User: The target here is the HTH LytTR-type domain-containing protein from Putridiphycobacter roseus, and its binding site looks chemically awkward. Exposed strand edges want backbone hydrogen bonds, greasy isoleucines and leucines want to be covered, and arginines, lysines and acids sit scattered among them. A binder has to satisfy all three at once. These are the sequences I'm starting from.
Target: MTYRITNDSIIVSRSSMFLTIDSIIRKDTILYKAKVDYNTIDNIDSLQLTNLRNDYYNKCILITSGNEYFVSIKTKKGVKSIHLHHYYLKQVEDLIAEINKLLPEKYAVRYLSEATEQNCN
Starting binder, 68 residues: MPPALERLKRPYEINVGGSTYELRREGDLYVFERLSGSRSNQEEAFSRILQRFEAEEPEDFFLYLEVR

The predicted pose of the binder on its target:
């Protein structure tokens, strides 16, 4: 699932990927689109996500399917990209909470919680 | 995929470690295919293309989240 916030909209898309020996095939389908107000954009900006590392891997998780998050943020200097693999960050929890305010329940983003996840460095 | 791949209008070719790969659009699909050489560089080649297209994000993009 992909979630894109523009100047005034949130766009939810489904991604389907098929990896073969020789190829990677991807299909994107728009599932939902709604308006976004500046309060949401301001709240997201206040999280200062550009201060995060590019990669977060939970080394304590031996078997992982799902719980992989890719965040990209456009800045004046270019795009900041953050990859989280089964890794809890409060700033990412707060980001997802802001996104979920814009979404019906069926498109809500699920994330880890501090109470149920321990990170290893 | 980053939203920047929506701008893919022509096949994009990359060479990694002597192997050649192509990203193209087929209808509503994005196809990344090994044209020649070893499959062992395929994931690195795909990662390099994603990084390049993320750096060239559309002007109306503020935040992108992909969940797997």
């Amino acid at each position: 699932m992909t979630y894109r916030i523009t100047n005034d909209s949130i766009i939810v898309s489904r991604s389907s990927m098929f990896l073969t020996i020789d190829s990677i095939i991807r299909k994107d389908t728009i599932l939902y689109k709604a308006k976004v107000d500046y309060n949401t954009i301001d709240n997201i900006d206040s999280l200062q996500l550009t201060n995060l590392r590019n990669d977060y891997y939970n080394k304590c998780i031996l078997i992982t399917s799902g719980n992989e998050y890719f965040v990209s943020i456009k800045t004046k200097k270019g795009v900041k990209s953050i990859h989280l693999h089964h890794y809890y960050l409060k700033q990412v929890e707060d980001l997802i909470a802001e996104i979920n305010k814009l979404l019906p329940e069926k498109y809500a983003v699920r994330y880890l919680s501090e109470a149920t996840e321990q990170n290893c460095n | 995929m980053p939203p920047a791949l929506e701008r893919l209008k022509r096949p994009y070719e990359i060479n990694v470690g002597g192997s050649t790969y192509e990203l193209r659009r087929e209808g509503d699909l994005y196809v990344f295919e090994r044209l020649s050489g070893s499959r062992s560089n395929q994931e690195e080649a795909f990662s390099r293309i994603l990084q390049r297209f993320e750096a060239e994000e559309p002007e109306d993009f503020f935040l992108y989240l992909e969940v797997r």

Model: That mix is what each replacement has to answer to. Bear in mind that everything here is computed: the structures are models, and a structure predictor's view of the interface, not a laboratory assay, decides whether a mutant counts as better or worse. In the starting model, two binder strands pair with target strand edges while a binder helix lies across the neighbouring surface.

User: Begin with the strand at binder residues 29 to 34. If the binder carried L29F/F32V, would its binding to the target get stronger?

Model: Yes, it is predicted to get stronger, so both replacements go into the current lead. Yet the contacts at the two sites hardly change. Residue 29 still covers the target's Ile25 and Lys27, and residue 32 still pairs through its backbone with Ile24 and packs against it. Elsewhere, the binder's Phe46 gains Leu19 and Ser23, while its Glu6 loses a salt bridge with the target's Arg4. The contacts don't settle why the pair helps, or which member matters.

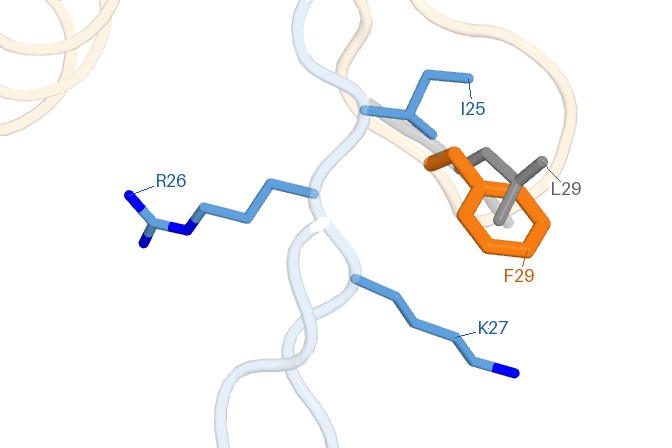
L29F in close-up, with the old side chain in gray, the new one in orange, and the target's Ile25, Arg26 and Lys27 in blue. Only one of the repeated predictions is pictured each time, with dashes for its possible hydrogen bonds; the text goes by what most predictions agree on, which may be fewer bonds.

User: Could I trouble you to assess whether V31A/F46Y/V67I turns this into a better or a worse binder?

Model: A much worse binder, by prediction, so the lead stands. On the helix, Phe46 packs on the target's Leu19, Asp22, Ser23 and Ile24; Tyr46 keeps none of these and touches Arg26 instead. Ala31 still reaches Ile25, and Ile67, in the last strand, keeps its backbone bond to Met1 and adds Val109. A polar hydroxyl may suit the greasy patch under residue 46 poorly, but the three changes came together and can't be separated.

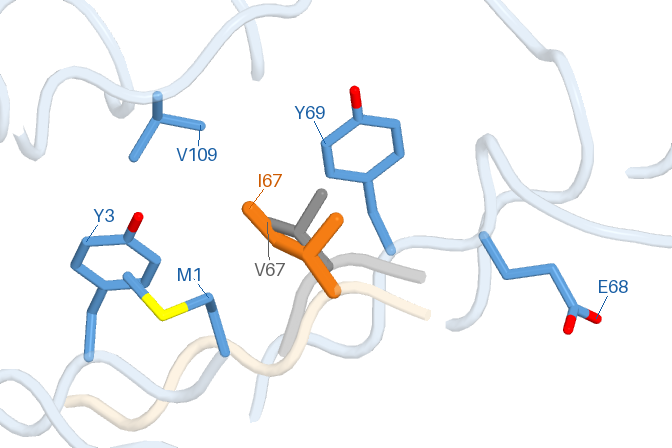
V67I in close-up, with the target's Met1, Tyr3, Tyr69 and Val109 among the residues drawn.

User: Next, two helix positions and the loop after them. If Q42L/Q51M/P58A were adopted, would it be worth keeping for binding purposes?

Model: Yes, modelled binding improves with it, and all three join the lead. Gln42 gives up a side-chain hydrogen bond to the backbone of Ile21, but Leu42 packs on Asp22, Ser23 and Ile24. Gln51 has no lasting contact, whereas Met51 lies over the target's Phe70, Val71, Ser72 and Ser81. In the loop, Ala58 makes a backbone hydrogen bond to Lys74. The likeliest reason is the extra nonpolar surface on the helix, though the trio can't be split.

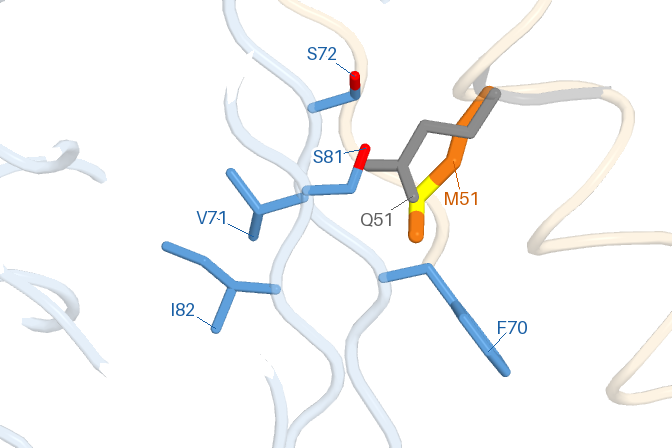
Q51M in close-up, with the target's Phe70, Val71, Ser72 and Ser81 among the residues drawn.

User: Does A55P/Y64I leave binding intact?

Model: No, it is expected to impair binding severely, and the lead is unchanged. Ala55, in the helix, packs on the target's Val79; Pro55 has no steady contact. Tyr64, in the last strand, covers Thr2 and Arg4, while Ile64 keeps only Arg4, along with the backbone pairing to Ser72. Proline fits badly inside a helix, which may account for much of the loss, but the smaller side chain at 64 could contribute too.

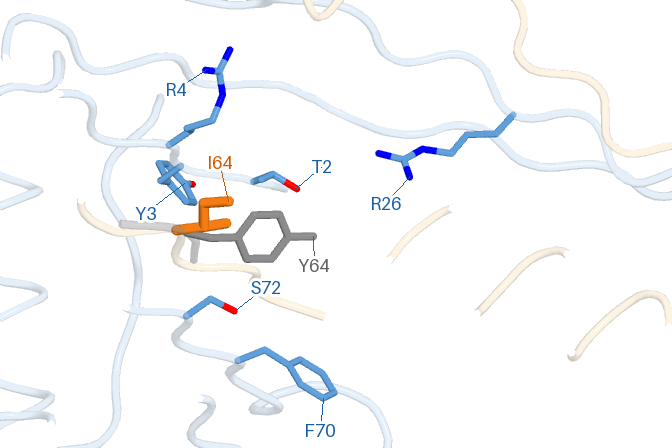
Y64I in close-up, with the target's Thr2, Arg4, Arg26 and Ser72 among the residues drawn.

User: Back to helix position 46, on its own this time. If the binder carried F46M, would its binding to the target get stronger?

Model: Yes, it is predicted to get stronger, and Met46 enters the lead. Phe46 now rests on the target's Ile24 and Arg26; Met46 keeps both and adds Met17. Nearby, Leu42 picks up Leu19 and Glu43 picks up Met17, although Tyr30 loses side-chain hydrogen bonds to Arg26 and Asp28. Methionine's flexible, nonpolar chain probably follows this uneven surface more easily than a rigid ring.

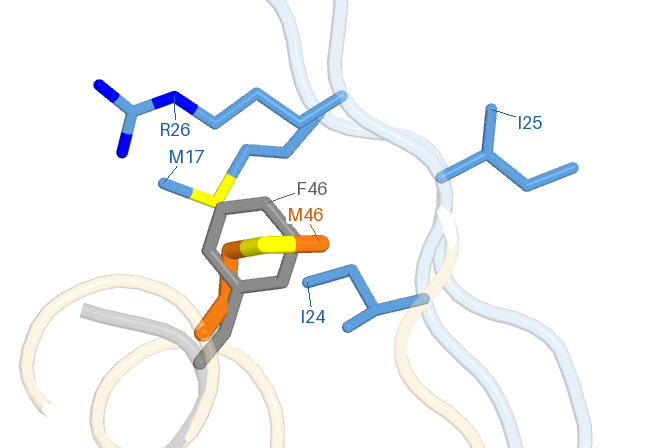
F46M in close-up, with the target's Met17, Ile24, Ile25 and Arg26.

User: Could I trouble you to assess whether L63Q, in the last strand, makes a better or a worse binder?

Model: A far worse binder, according to the model, so Leu63 stays. It pairs through its backbone with the target's Ile5 and packs on Ile5, Ile73, Leu95 and Ile99, a wholly greasy setting. The mutant can't be placed reliably against the target, so there are no new contacts to compare. A plausible reason is that glutamine's polar amide is costly to bury there.

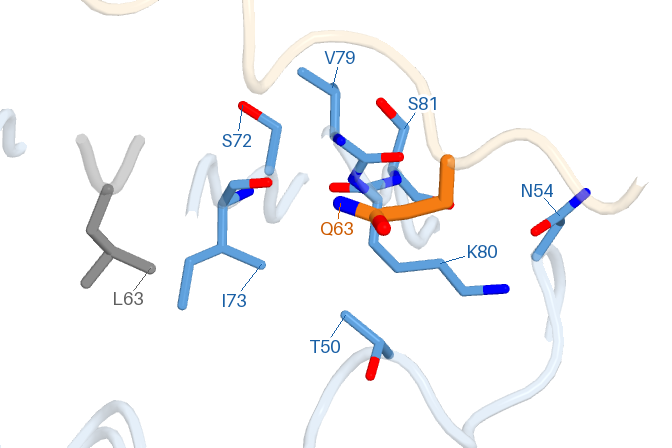
L63Q in close-up, with the target's Ser72, Ile73, Val79 and Ser81 among the residues drawn.

User: If E33Q were adopted, would it be worth keeping for binding purposes?

Model: Not especially; predicted binding barely changes, and the lead keeps Glu33. This strand residue packs on the target's Ser23, and so does Gln33. The two side chains are similar in size, and serine carries no charge, so losing the acid's charge probably matters little.

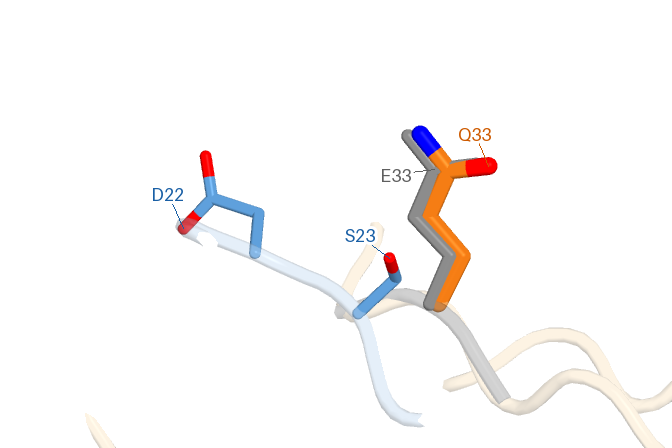
E33Q in close-up, with the target's Asp22 and Ser23.

User: Does V32Q, one residue along that strand, leave binding intact?

Model: No, it is predicted to impair binding, and Val32 remains in the lead. The backbone pairing with the target's Ile24 survives, but the side chain stops packing there and hydrogen-bonds to Arg26 instead. The helix loses ground as well: Met46 and Glu43 both let go of Met17. Trading nonpolar cover over an isoleucine for one polar contact looks like a poor exchange.

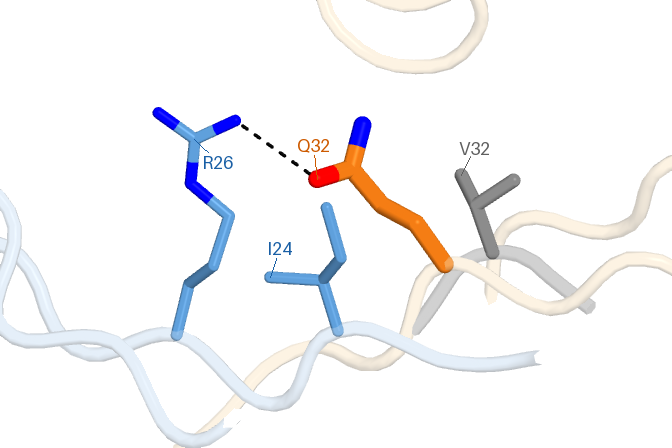
V32Q in close-up, with the target's Ile24 and Arg26.

User: If the binder carried L42V/F62I/E66K, would its binding to the target get stronger?

Model: No, it is expected to weaken greatly, so none of the three is kept. Leu42 packs on the target's Leu19, Asp22, Ser23 and Ile24, while Val42 reaches only Ile24. In the last strand, Ile62 keeps Thr6 and the backbone pairing with Lys74 but loses Arg4. Glu66 forms a salt bridge with Arg26, which Lys66 can't do, since both carry positive charge. That reversal is a likely contributor, though the shares can't be told apart.

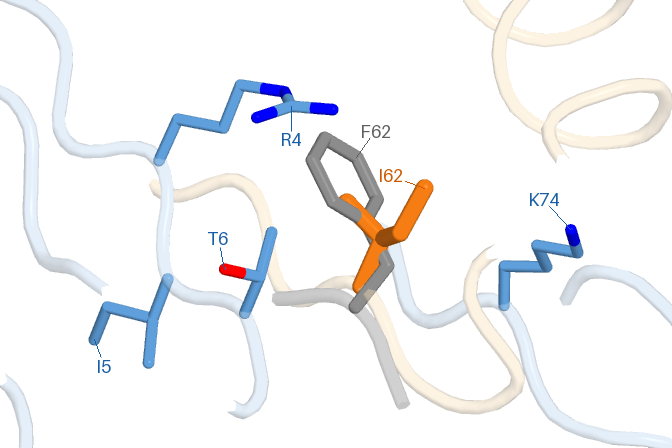
F62I in close-up, with the target's Arg4, Ile5, Thr6 and Lys74.

User: Could I trouble you to assess whether M46W/R48P/E66D gives a better or a worse binder?

Model: A far worse one, by prediction, and the lead is unchanged. Trp46 holds on to the target's Ile24 and Arg26 but loses Met17. Arg48, on the helix, has a salt bridge with Asp55, a hydrogen bond to His83 and packing on Phe70 and His83; Pro48 has no steady contact at all. Asp66 keeps its backbone pairing with Phe70 but not the salt bridge with Arg26, perhaps because its side chain is shorter. This mutant alone doesn't show which loss weighs most.

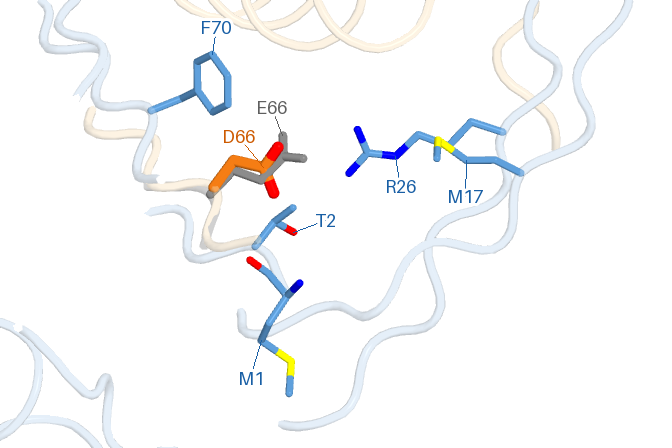
E66D in close-up, with the target's Thr2, Met17, Arg26 and Phe70 among the residues drawn.

User: If E44G/E56L, both on the helix, were adopted, would it be worth keeping for binding purposes?

Model: Not especially; computed binding stays about level, and the lead keeps both glutamates. Glu44 packs on the target's Phe70 and His83 but sits near Glu68, another negative charge. Gly44 makes only slight contact with Phe70. Leu56 still packs on Val79, without the backbone hydrogen bond to Lys74. Relief from the like charges may offset the lost contacts.

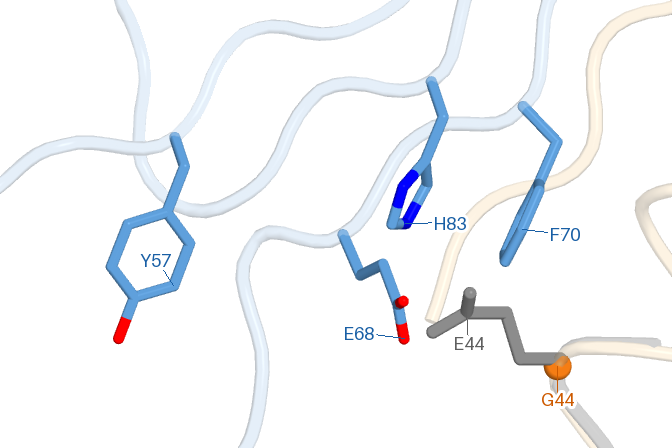
E44G in close-up, with the target's Tyr57, Glu68, Phe70 and His83.

User: Does R48P, taken alone, leave binding intact?

Model: No, it is predicted to impair binding badly, and Arg48 stays in the lead. Pro48 still packs on the target's Phe70, but the salt bridge with Asp55 and both kinds of contact with His83 are gone. So this single replacement is enough for a large predicted loss. Proline has neither the charge nor the reach of arginine, and it also tends to disturb a helix.

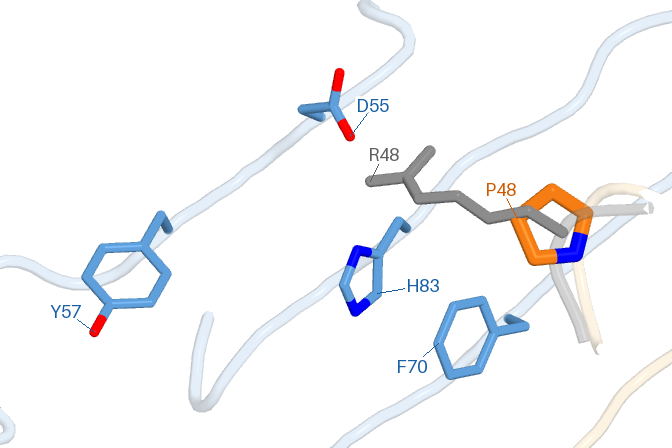
R48P in close-up, with the target's Asp55, Tyr57, Phe70 and His83.

User: Now three positions in the last strand. If the binder carried F62Y/Y64F/L65F, would its binding to the target get stronger?

Model: No, binding is predicted to stay about the same, so the lead keeps its own residues. Tyr62 repeats the contacts of Phe62 with the target's Arg4, Thr6 and Lys74. Phe64 still packs on Thr2 and Arg4 but lacks the hydroxyl that hydrogen-bonds to Arg26. Phe65 keeps Tyr3, Tyr69, Ile99 and Val109, and spreads onto Val71, Leu95 and Ile96. The larger ring's gains may balance the lost hydrogen bond.

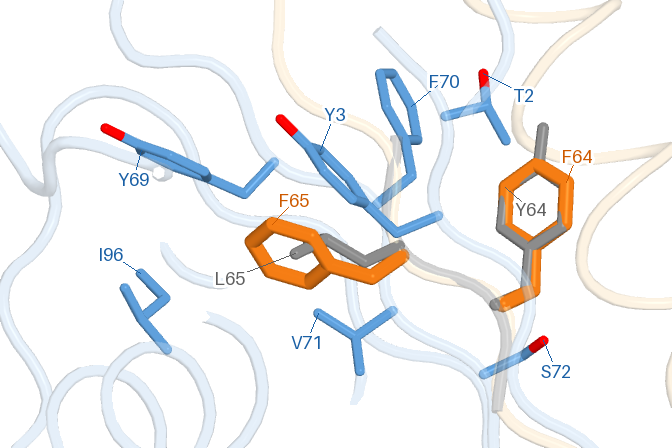
L65F and Y64F in close-up, with the target's Thr2, Tyr3, Tyr69 and Val71 among the residues drawn.

User: Could I trouble you to assess whether F29E/E43L/L63Y makes a better or a worse binder?

Model: A far worse binder, by prediction, and the lead stands. Glu29 still packs on the target's Ile25 and Lys27. Leu43 keeps Ile24 but loses Met17. Tyr63 keeps Ile5 and Ile73, leaves Leu95 and Ile99, and turns to Ile44 and Asp45, hydrogen-bonding to the latter. Those new polar contacts evidently don't rescue the mutant; losing nonpolar cover at 63 is a plausible cause, not an isolated one.

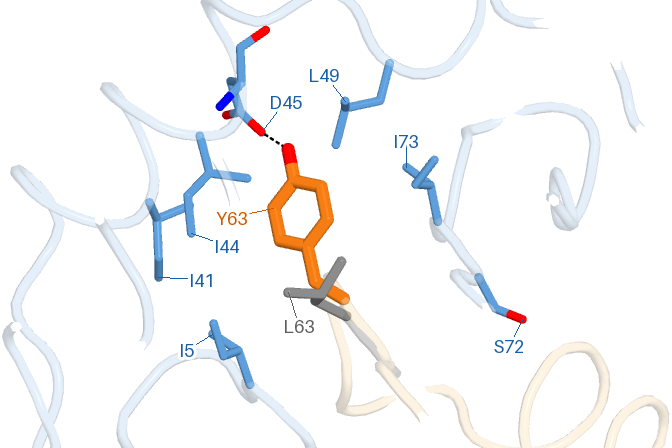
L63Y in close-up, with the target's Ile5, Ile44, Asp45 and Ile73 among the residues drawn.

User: If R68F, at the binder's last residue, were adopted, would it be worth keeping for binding purposes?

Model: No, modelled binding declines sharply with it, so the binder's Arg68 stays. It forms a salt bridge with the target's Glu68 and packs on Phe70. Phe68 retains the backbone pairing with Asn67 and Glu68, and even adds Met17, but it can't answer the acid's charge. Losing that charge pairing is the likeliest reason.

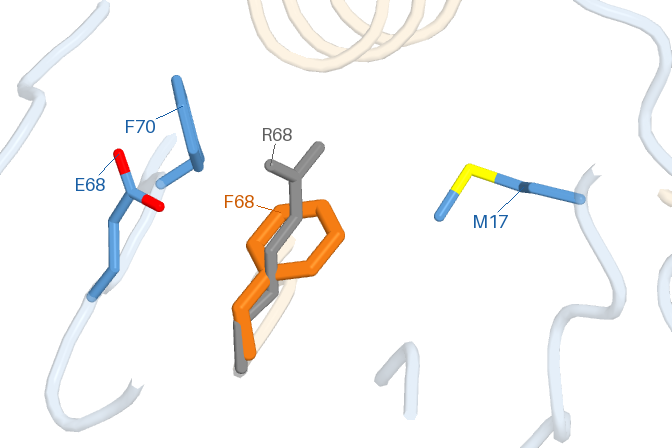
R68F in close-up, with the target's Met17, Glu68 and Phe70.

User: Does F29E/V32F/S47I leave binding intact?

Model: Yes, essentially untouched, by prediction, and the lead stays as it is. Glu29 packs on the target's Ile25 and Lys27 just as Phe29 does. Phe32 keeps the backbone pairing with Ile24 but not the side-chain packing. On the helix, Ile47 holds Phe70 and adds Met17. Small gains and losses may cancel, though the contacts don't prove it.

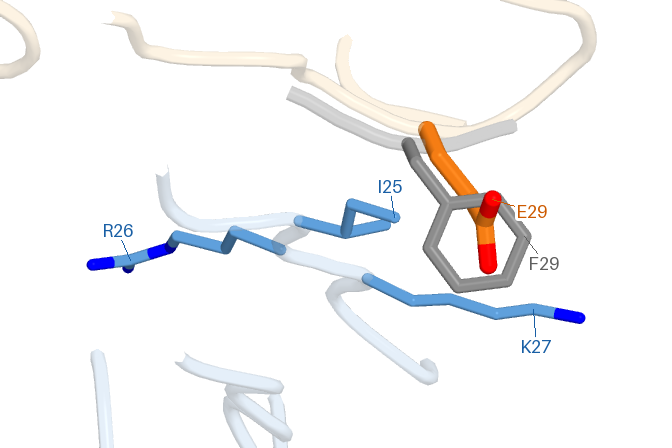
F29E in close-up, with the target's Ile25, Arg26 and Lys27.

User: So which design finishes as the overall best?

Model: The one carrying L29F/F32V/Q42L/F46M/Q51M/P58A. It is predicted to be far better than the starting binder, and its modelled interface is confident. Whether it really binds is unknown.
Final binder: MPPALERLKRPYEINVGGSTYELRREGDFYVVERLSGSRSNLEEAMSRILMRFEAEEAEDFFLYLEVR

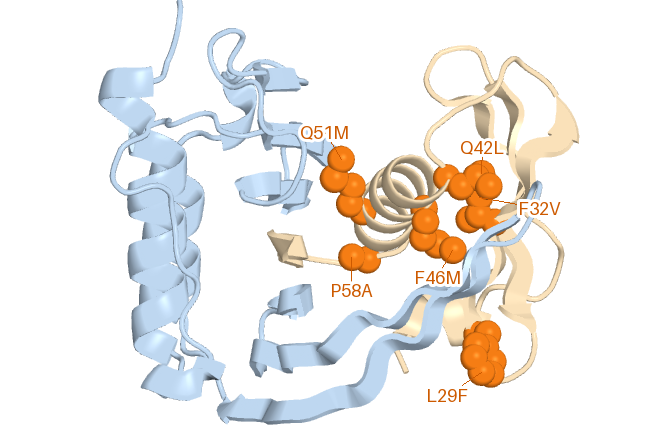
The whole final complex, with the target in pale blue, the binder in pale orange, and the side chains that differ from the start as orange spheres.

User: What, then, does this target want from a binder?

Model: The predictions favor nonpolar side chains where the target is greasy. Leu63 is the clearest case: glutamine alone is very costly, and tyrosine appears in a losing group. Position 46 favors methionine over phenylalanine, while tyrosine and tryptophan occur only in losing groups. Val32 is preferred to glutamine, though phenylalanine is tolerated in one combination. Leu42 and Met51 arrived in a winning group, so their separate worth is less certain.

Charge matters where the target offers a partner. Arg48 faces Asp55 and His83, and Arg68 faces Glu68; losing either arginine is predicted to hurt badly. Glu66 pairs with Arg26, and both of its replacements sit in losing groups. In the last strand, positions 62 and 64 accept a swap between phenylalanine and tyrosine, and 65 accepts phenylalanine, whereas isoleucine at 62 or 64 appears only in losing groups.

Position 33 has freedom, and 44 and 56 seem to as well. What to avoid is proline in the helix, clearly at 48 and probably at 55, polar side chains over the greasy patches, and any change that leaves a charged partner unanswered.